Scientist: The target is a PsbP C-terminal domain-containing protein from unclassified Deltaproteobacteria.

Target: MLAVVLSLVFTSTQLIAQNDGQPVVNDLLGVTVSPPEGWELVKLPGNDKSIASYRHAESGSQLEVIGTKLINSDMTQVFFDTFHQSLLGADFVEYSAATDTKIGAIDGKQTEYSFEHTGLKLRVVVFSFTKDDSAFLVIGYFEDAKRDTYYESLKSLVDQLKFS

Starting nanobody, numbered sequentially: EVQLVESGGGLVQAGGSLRLSCAASGFTISKSFMYWYRQAPGKEREWVAAILLRGTTYYADSVKGRFTISRDNSKNTVYLQMNSLKPEDTAVYYCNVLRPLGPFENKEYWGQGTQVTVSS

This is the structural model for those sequences.
């Protein structure tokens, strides 16, 4: 578990950065993602629901936008609880209770998780919301000590989402 | 190699019961998210039930109170107990797994399905 977390959060990506400043458009889900300033667009292996992933080269921090069409509205809580339990299964713990927040005009939740093992301290910040028949997660992965420094980039990514 | 094999489908009278099984190989179900879906001819596939990593269960409104999802880790098998069956439950039922490979990486697998036919 620890080696997998380090490999996925703090290691080099398999892909070279794409054009800085170019939005990622997902027509199926009707969302446009604008890159936060100073972050590289990257492609991470093994997640076919990823819309866009960004890496901050100096810190190794990562941001990710995940989205999926819901087959029916009954699945909304299943989708979010699946992600929640994936983190708990990776030995993360809830750092704070979910709080209400805004994604533009959309109501959503912000939740944080922490991980600590043998001096390694990680923080994951998650925005979760639905728009139309789709569910979204916007996620920041940070070293714990760097969370406050790079949270503003995550918030900027969230605030700049456009929906068509 | 990951495989999911559904069984236990068949023809049943309305009001009857069936238990579907999904036997998994190539991974451990206790570390996976398990779902049941169904698809009737000419209709879109719909979600039916879920049992998540920590054992939390969820049900679609159309089956709540009649269907129960469970798992037996010693047999690496997930079950769907279907009671009080109705003709509108007629469908091919699919087992689906989401295997976590990391906190933000999952791999999805599907079984080939088992037919359930509920006669009036």
């Amino acid at each position: 578990m620890l080696a997998v977390v380090l490999s996925l959060v703090f290691t080099s990506t398999q892909l070279i950065a794409q054009n800085d400043g170019q939005p990622v458009v997902n027509d199926l889900l009707g969302v446009t993602v604008s890159p936060p300033e100073g972050w590289e667009l990257v492609k991470l292996p093994g997640n076919d629901k990823s819309i866009a992933s960004y890496r901050h080269a100096e810190s190794g921090s990562q941001l990710e936008v995940i989205g999926t069409k819901l087959i029916n509205s009954d699945m909304t809580q299943v989708f979010f609880d699946t992600f929640h339990q994936s983190l708990l299964g990776a030995d993360f713990v809830e750092y704070s209770a979910a709080t209400d927040t805004k994604i533009g005009a959309i109501d959503g939740k912000q939740t944080e998780y922490s991980f600590e093992h043998t001096g390694l301290k990680l923080r994951v910040v998650v925005f979760s919301f639905t728009k139309d028949d789709s569910a979204f997660l916007v996620i920041g992965y940070f070293e714990d000590a760097k969370r406050d420094t790079y949270y503003e980039s995550l918030k900027s990514l969230v605030d700049q989402l456009k929906f068509s | 190699e990951v495989q999911l094999v559904e069984s236990g489908g068949g023809l049943v009278q309305a009001g009857g019961s069936l238990r579907l099984s999904c036997a998994a190989s190539g991974f451990t179900i206790s570390k996976s998210f398990m779902y049941w879906y169904r698809q009737a001819p000419g209709k879109e596939r719909e979600w039916v039930a879920a049992i998540l990593l920590r054992g939390t269960t969820y049900y679609a409104d159309s089956v709540k109170g009649r269907f129960t999802i469970s798992r037996d880790n010693s047999k690496n098998t997930v079950y769907l107990q279907m009671n009080s069956l109705k003709p509108e439950d007629t469908a091919v039922y699919y087992c689906n797994v989401l295997r976590p490979l990391g906190p933000f990486e999952n791999k999805e697998y599907w079984g080939q399905g088992t037919q359930v036919t509920v006669s009036s």

All structures, and all judgments of whether binding rises, falls or holds, are computed rather than measured.

The binder's Y58, in CDR2, rests against target Q77, V78 and D81 and hydrogen-bonds to D81. What does Y58N do?

Colleague: It sharply impairs predicted binding, leaving no reliable pose. Asparagine is probably too short to replace the ring's packing and reach D81.

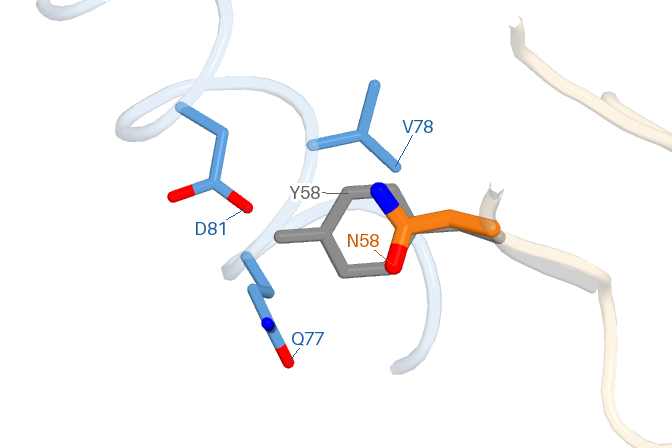
Y58N beside target Q77, V78 and D81, with the old side chain gray, the new one orange and target residues blue. The close-ups each come from a single predicted structure, whose polar contacts are dashed; some don't hold up in repeat predictions, and the text doesn't count them.

Scientist: In CDR3, G102 has no steady contact and F104 grazes target L8 and V9. Could G102I/F104Y boost binding?

Colleague: No, predicted binding falls steeply, and the placement is uncertain. The loop may need glycine's flexibility or dislike the added hydroxyl, but the two effects can't be separated.

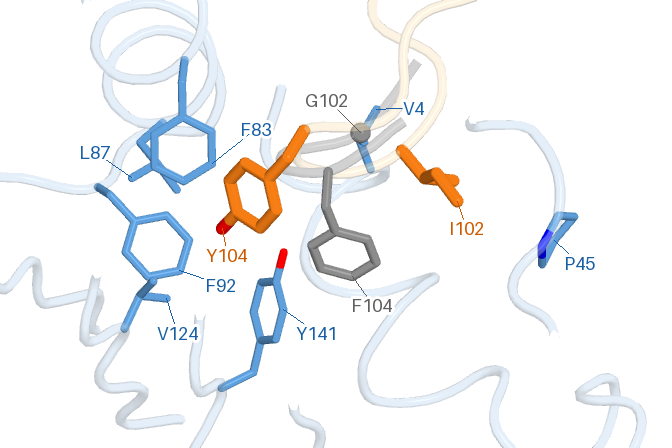
G102I/F104Y with target residues including F83, L87 and Y141.

Scientist: Y35, in CDR1, touches target V78 and hydrogen-bonds to T82. Would Y35L loosen the grip?

Colleague: Yes, greatly, in the prediction, and no dependable pose emerges. Leucine is hydrophobic but lacks the ring and hydroxyl, either of which could matter.

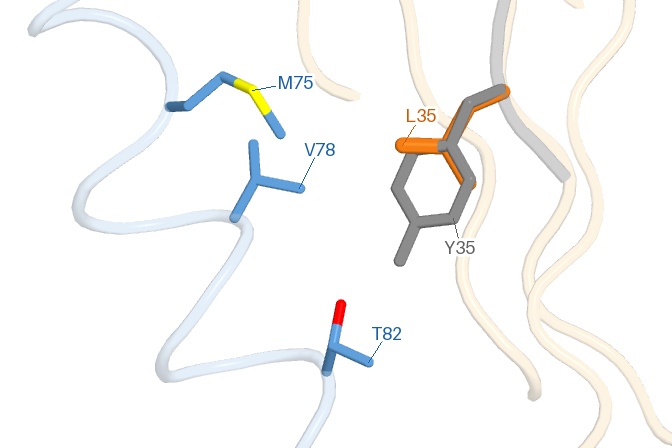
Y35L, laid onto the earlier design's pose, with target M75, V78 and T82.

Scientist: N106, in CDR3, just brushes target S86. Explain what N106I does.

Colleague: It impairs modelled binding. Isoleucine finds target V4, but the binder's T56 loses its hydrogen bond to target Q85, perhaps a poor exchange.

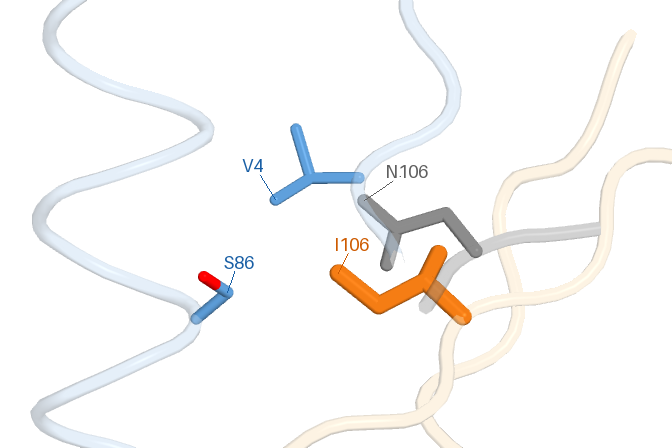
N106I with target V4 and S86.

Scientist: P103, also in CDR3, lightly touches target A90. Could P103V help?

Colleague: No, predicted binding declines. Valine meets target V5, L87 and A90, so proline's restraint on the loop may be worth more than added hydrophobic contact.

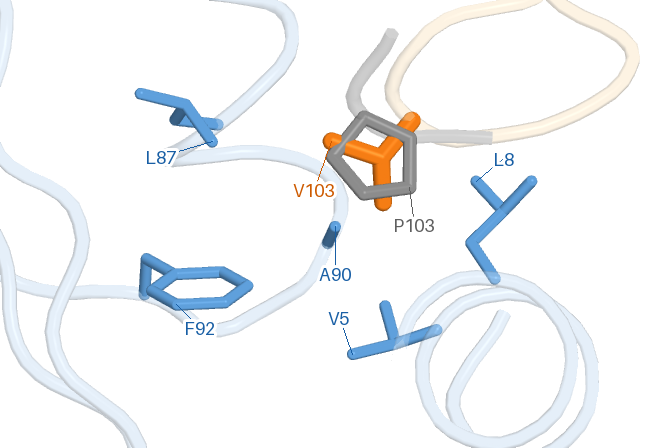
P103V with target V5, L87 and A90.

Scientist: If that proline near A90 becomes leucine instead, does P103L lose grip?

Colleague: Yes, the predicted grip loosens. The pose shifts, and leucine lies against target L87 and Y141. That again suggests proline's shape matters.

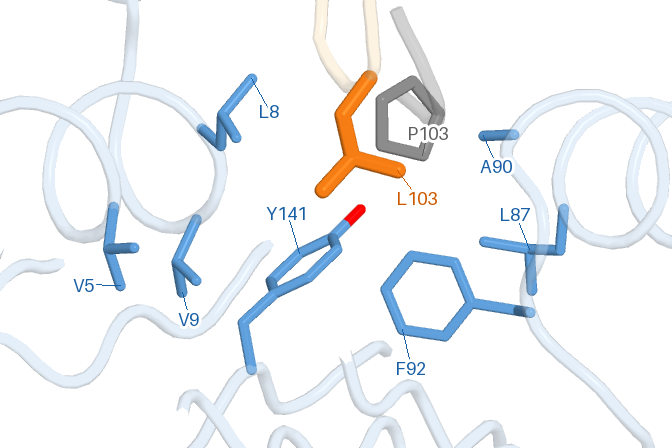
P103L with target L87, A90 and Y141.

Scientist: F33, in CDR1, covers target T82, Q85 and S86. What does F33S do?

Colleague: It weakens predicted binding. Serine only skims T82, and the binder moves, bringing its E105 against target P45. A small polar group probably leaves this stretch of helix uncovered.

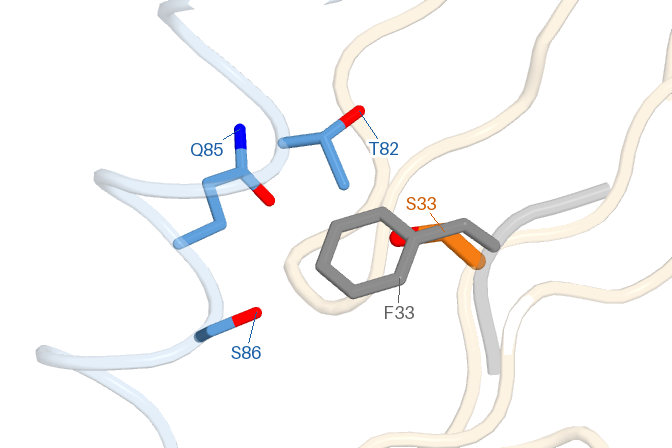
F33S with target T82, Q85 and S86.

Scientist: The backbone of L53, in CDR2, hydrogen-bonds to target Q85, while N106 brushes S86. Could L53T/N106V improve things?

Colleague: No, binding is expected to drop, with no trustworthy pose. Both new residues branch near the backbone and might strain their loops, but neither can be singled out.

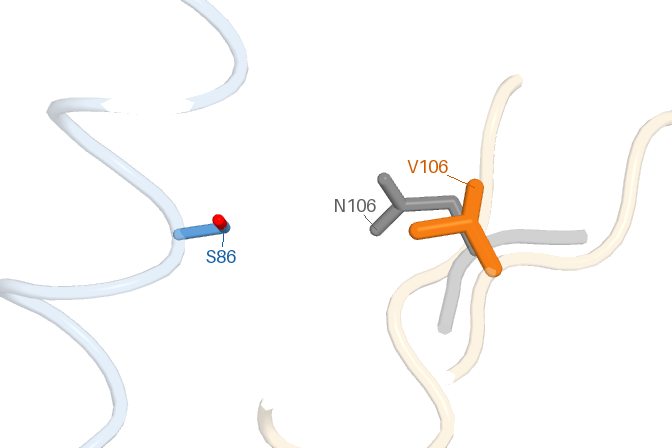
N106V, from the L53T/N106V design, with target S86.

Scientist: Back to Y35, which touches target V78 and bonds to T82. Would Y35F lose hold?

Colleague: Yes, the predicted loss is large, and the pose is unresolved. Phenylalanine removes only the hydroxyl, so together with Y35L this points to the hydrogen bond with T82.

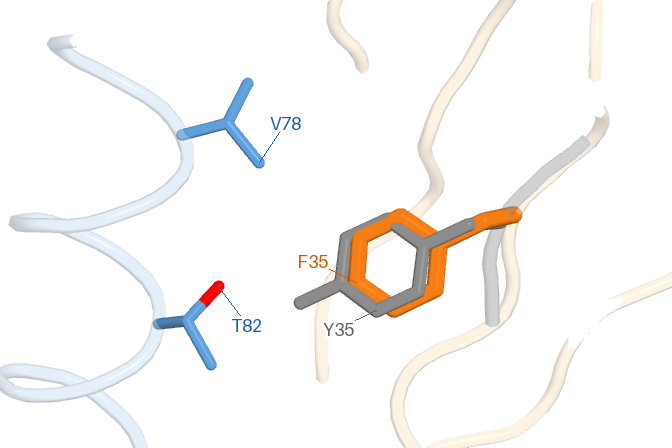
Y35F with target V78 and T82.

Scientist: L98, in CDR3, makes glancing contact with target T82. What comes of L98M?

Colleague: Computed binding weakens, and the binder can't be placed reliably. So faint an original contact doesn't explain why.

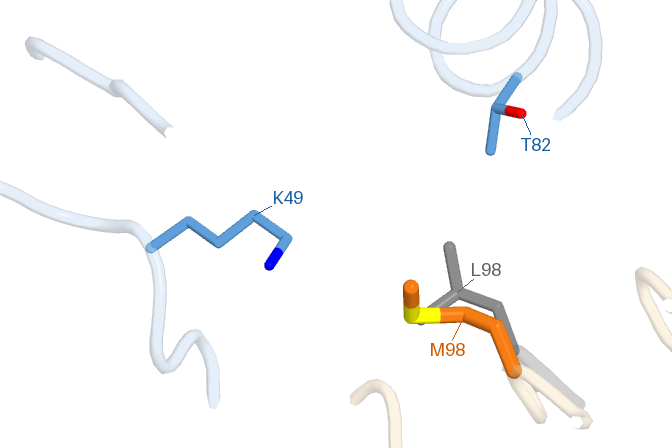
L98M with target K49 and T82.

Scientist: F104 grazes target L8 and V9, and N106 grazes S86. Could F104I/N106F boost binding?

Colleague: Yes, it is predicted to, and this becomes the best design so far. The pose shifts. I104 settles among target F10, E64, I66, F83, I139 and Y141, and its backbone hydrogen-bonds to N47. F106 lies on target S86 and makes a backbone-to-backbone bond with D48. The binder's W47 and P103 gain backbone hydrogen bonds to target N72 and S86, respectively. Filling a largely hydrophobic pocket plausibly helps, though the credit belongs to the pair.

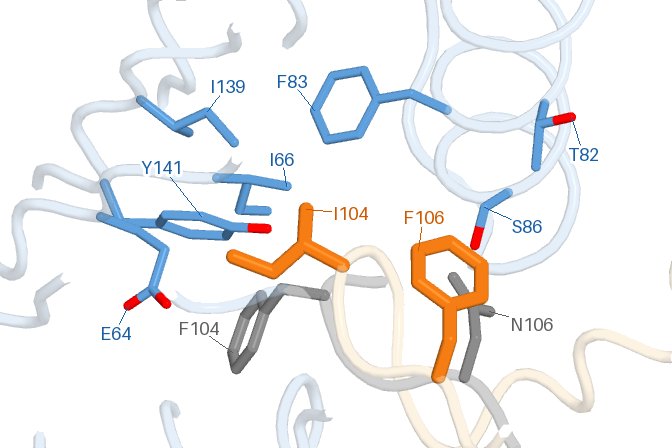
F104I/N106F with target I66, F83, S86, I139 and Y141.

Scientist: In that design, E105 of CDR3 touches target F10 and N47 and hydrogen-bonds to T11. Would adding E105P loosen the grip?

Colleague: Yes, the modelled grip is far weaker. P105 meets target L8, and P103 gains V5 and L8, but I104 loses its backbone bond to N47. Proline can't make glutamate's side-chain bond and may bend the loop unfavorably.

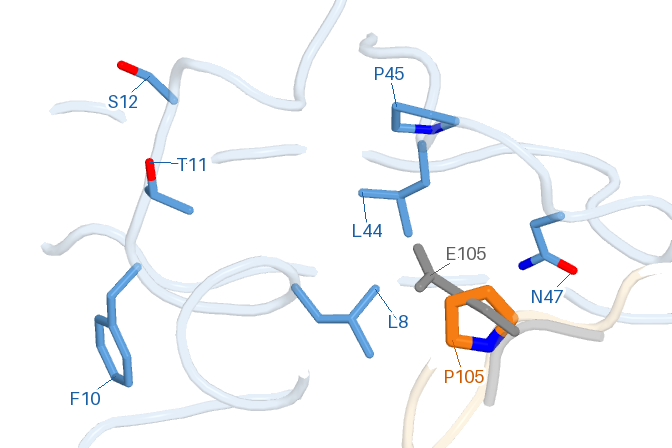
E105P with target L8, F10, T11 and N47.

Scientist: K107, in CDR3, forms a salt bridge with target D48. Explain what K107D does.

Colleague: It enhances predicted binding and joins F104I/N106F in the best design so far. D107 has no lasting target contact, while the binder's G102 gains a backbone hydrogen bond to target S86. The loop may sit better without the bridge, though the contacts don't establish that.

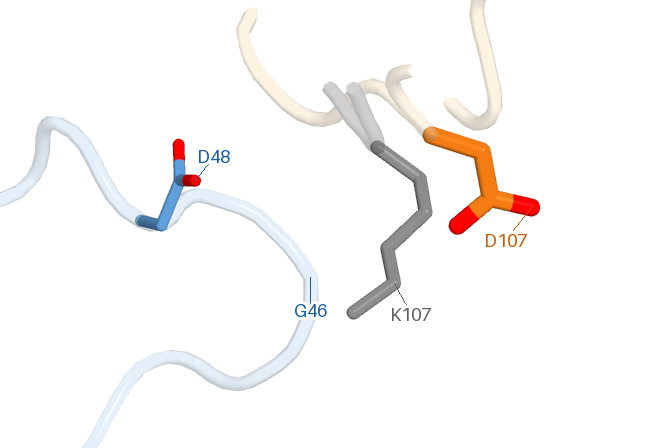
K107D with target G46 and D48.

Scientist: Could L98F strengthen binding, given leucine's faint contact with target T82?

Colleague: No, predicted binding is much weaker. The ring reaches target K49, but the binder's P103, E105 and F106 lose contact with target A90, F10 and F83, respectively. As with methionine, a different shape here may unsettle CDR3.

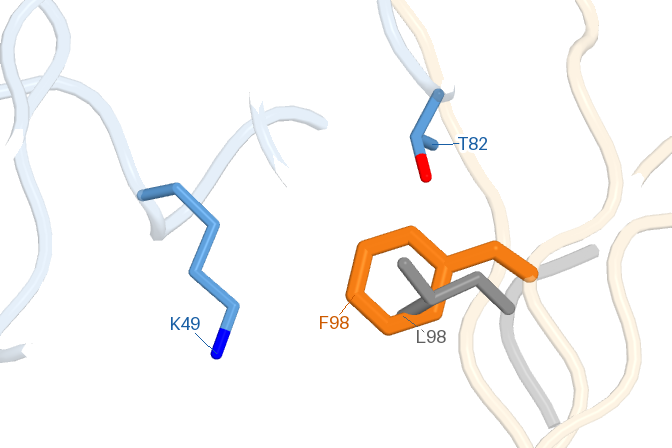
L98F with target K49 and T82.

Scientist: L101, in CDR3, lies against target T11 and bonds to it through its backbone. Would L101I lose grip?

Colleague: No, the predicted grip tightens, so it is carried into the best design so far. I101 touches target G46 instead. I104 gains contact with target L87 and I139, while P103 trades V9 and L87 for L8, and G102 loses its bond to S86. The altered branching may seat I104 more snugly.

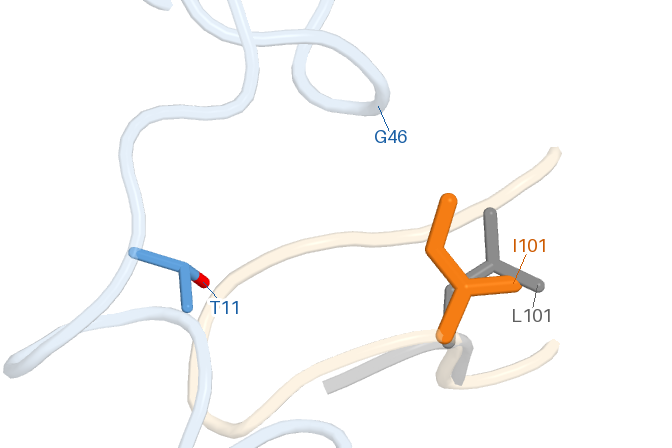
L101I with target T11 and G46.

Scientist: Y58 still covers target Q77, V78 and D81, with a hydrogen bond to D81. What does Y58D do?

Colleague: It severely impairs predicted binding, and no credible pose remains. Like asparagine, aspartate gives up the ring and its reach, and its negative charge may also repel D81.

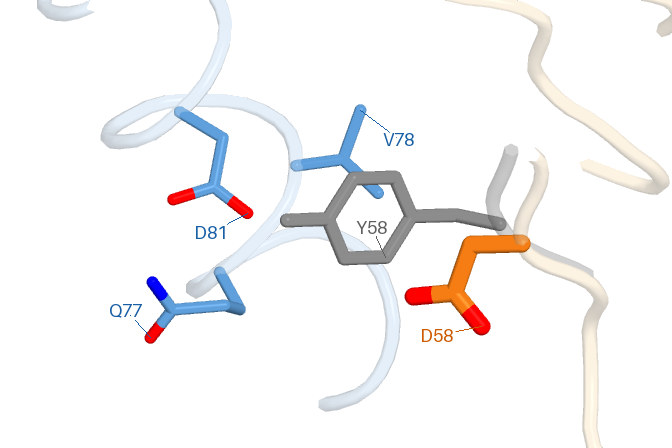
Y58D with target Q77, V78 and D81.

Scientist: Which design is best overall?

Colleague: L101I/F104I/N106F/K107D, which is predicted to bind far better than the start, with a confidently modelled interface.

Final sequence: EVQLVESGGGLVQAGGSLRLSCAASGFTISKSFMYWYRQAPGKEREWVAAILLRGTTYYADSVKGRFTISRDNSKNTVYLQMNSLKPEDTAVYYCNVLRPIGPIEFDEYWGQGTQVTVSS

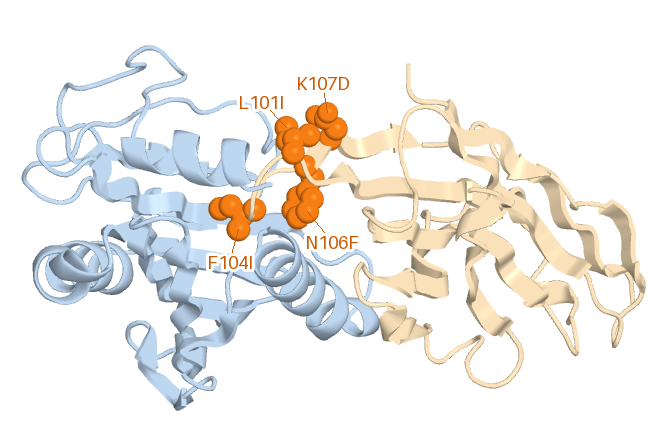
The final complex, with the target pale blue, the binder pale orange and side chains that differ from the start as orange spheres.

Scientist: What does this target want from a binder?

Colleague: The predictions favor aromatic cover along the target's helical surface from D74 to A90. On the binder, that means tyrosines at 35 and 58, hydrogen-bonding to target T82 and D81, and phenylalanine at 33. Framework Y37 and W47 add packing, and CDR2 residues 52, 53, 54 and 56 surround target Q85, although their individual value is untested.

In CDR3, they favor isoleucine at 104, amid target F83, L87, I139 and Y141, paired with phenylalanine at 106 over T82, F83 and S86. Backbone bonds tie these two to target N47 and G46, respectively. Isoleucine suits 101, proline suits 103, and aspartate does better than lysine at 107.

They disfavor shrinking the aromatics at 33 and 58, removing the hydroxyl at 35, putting methionine or phenylalanine at 98, and placing proline at 105. Extra hydrophobic contact alone is not enough, and seems to pay only when the loop keeps a shape that fits.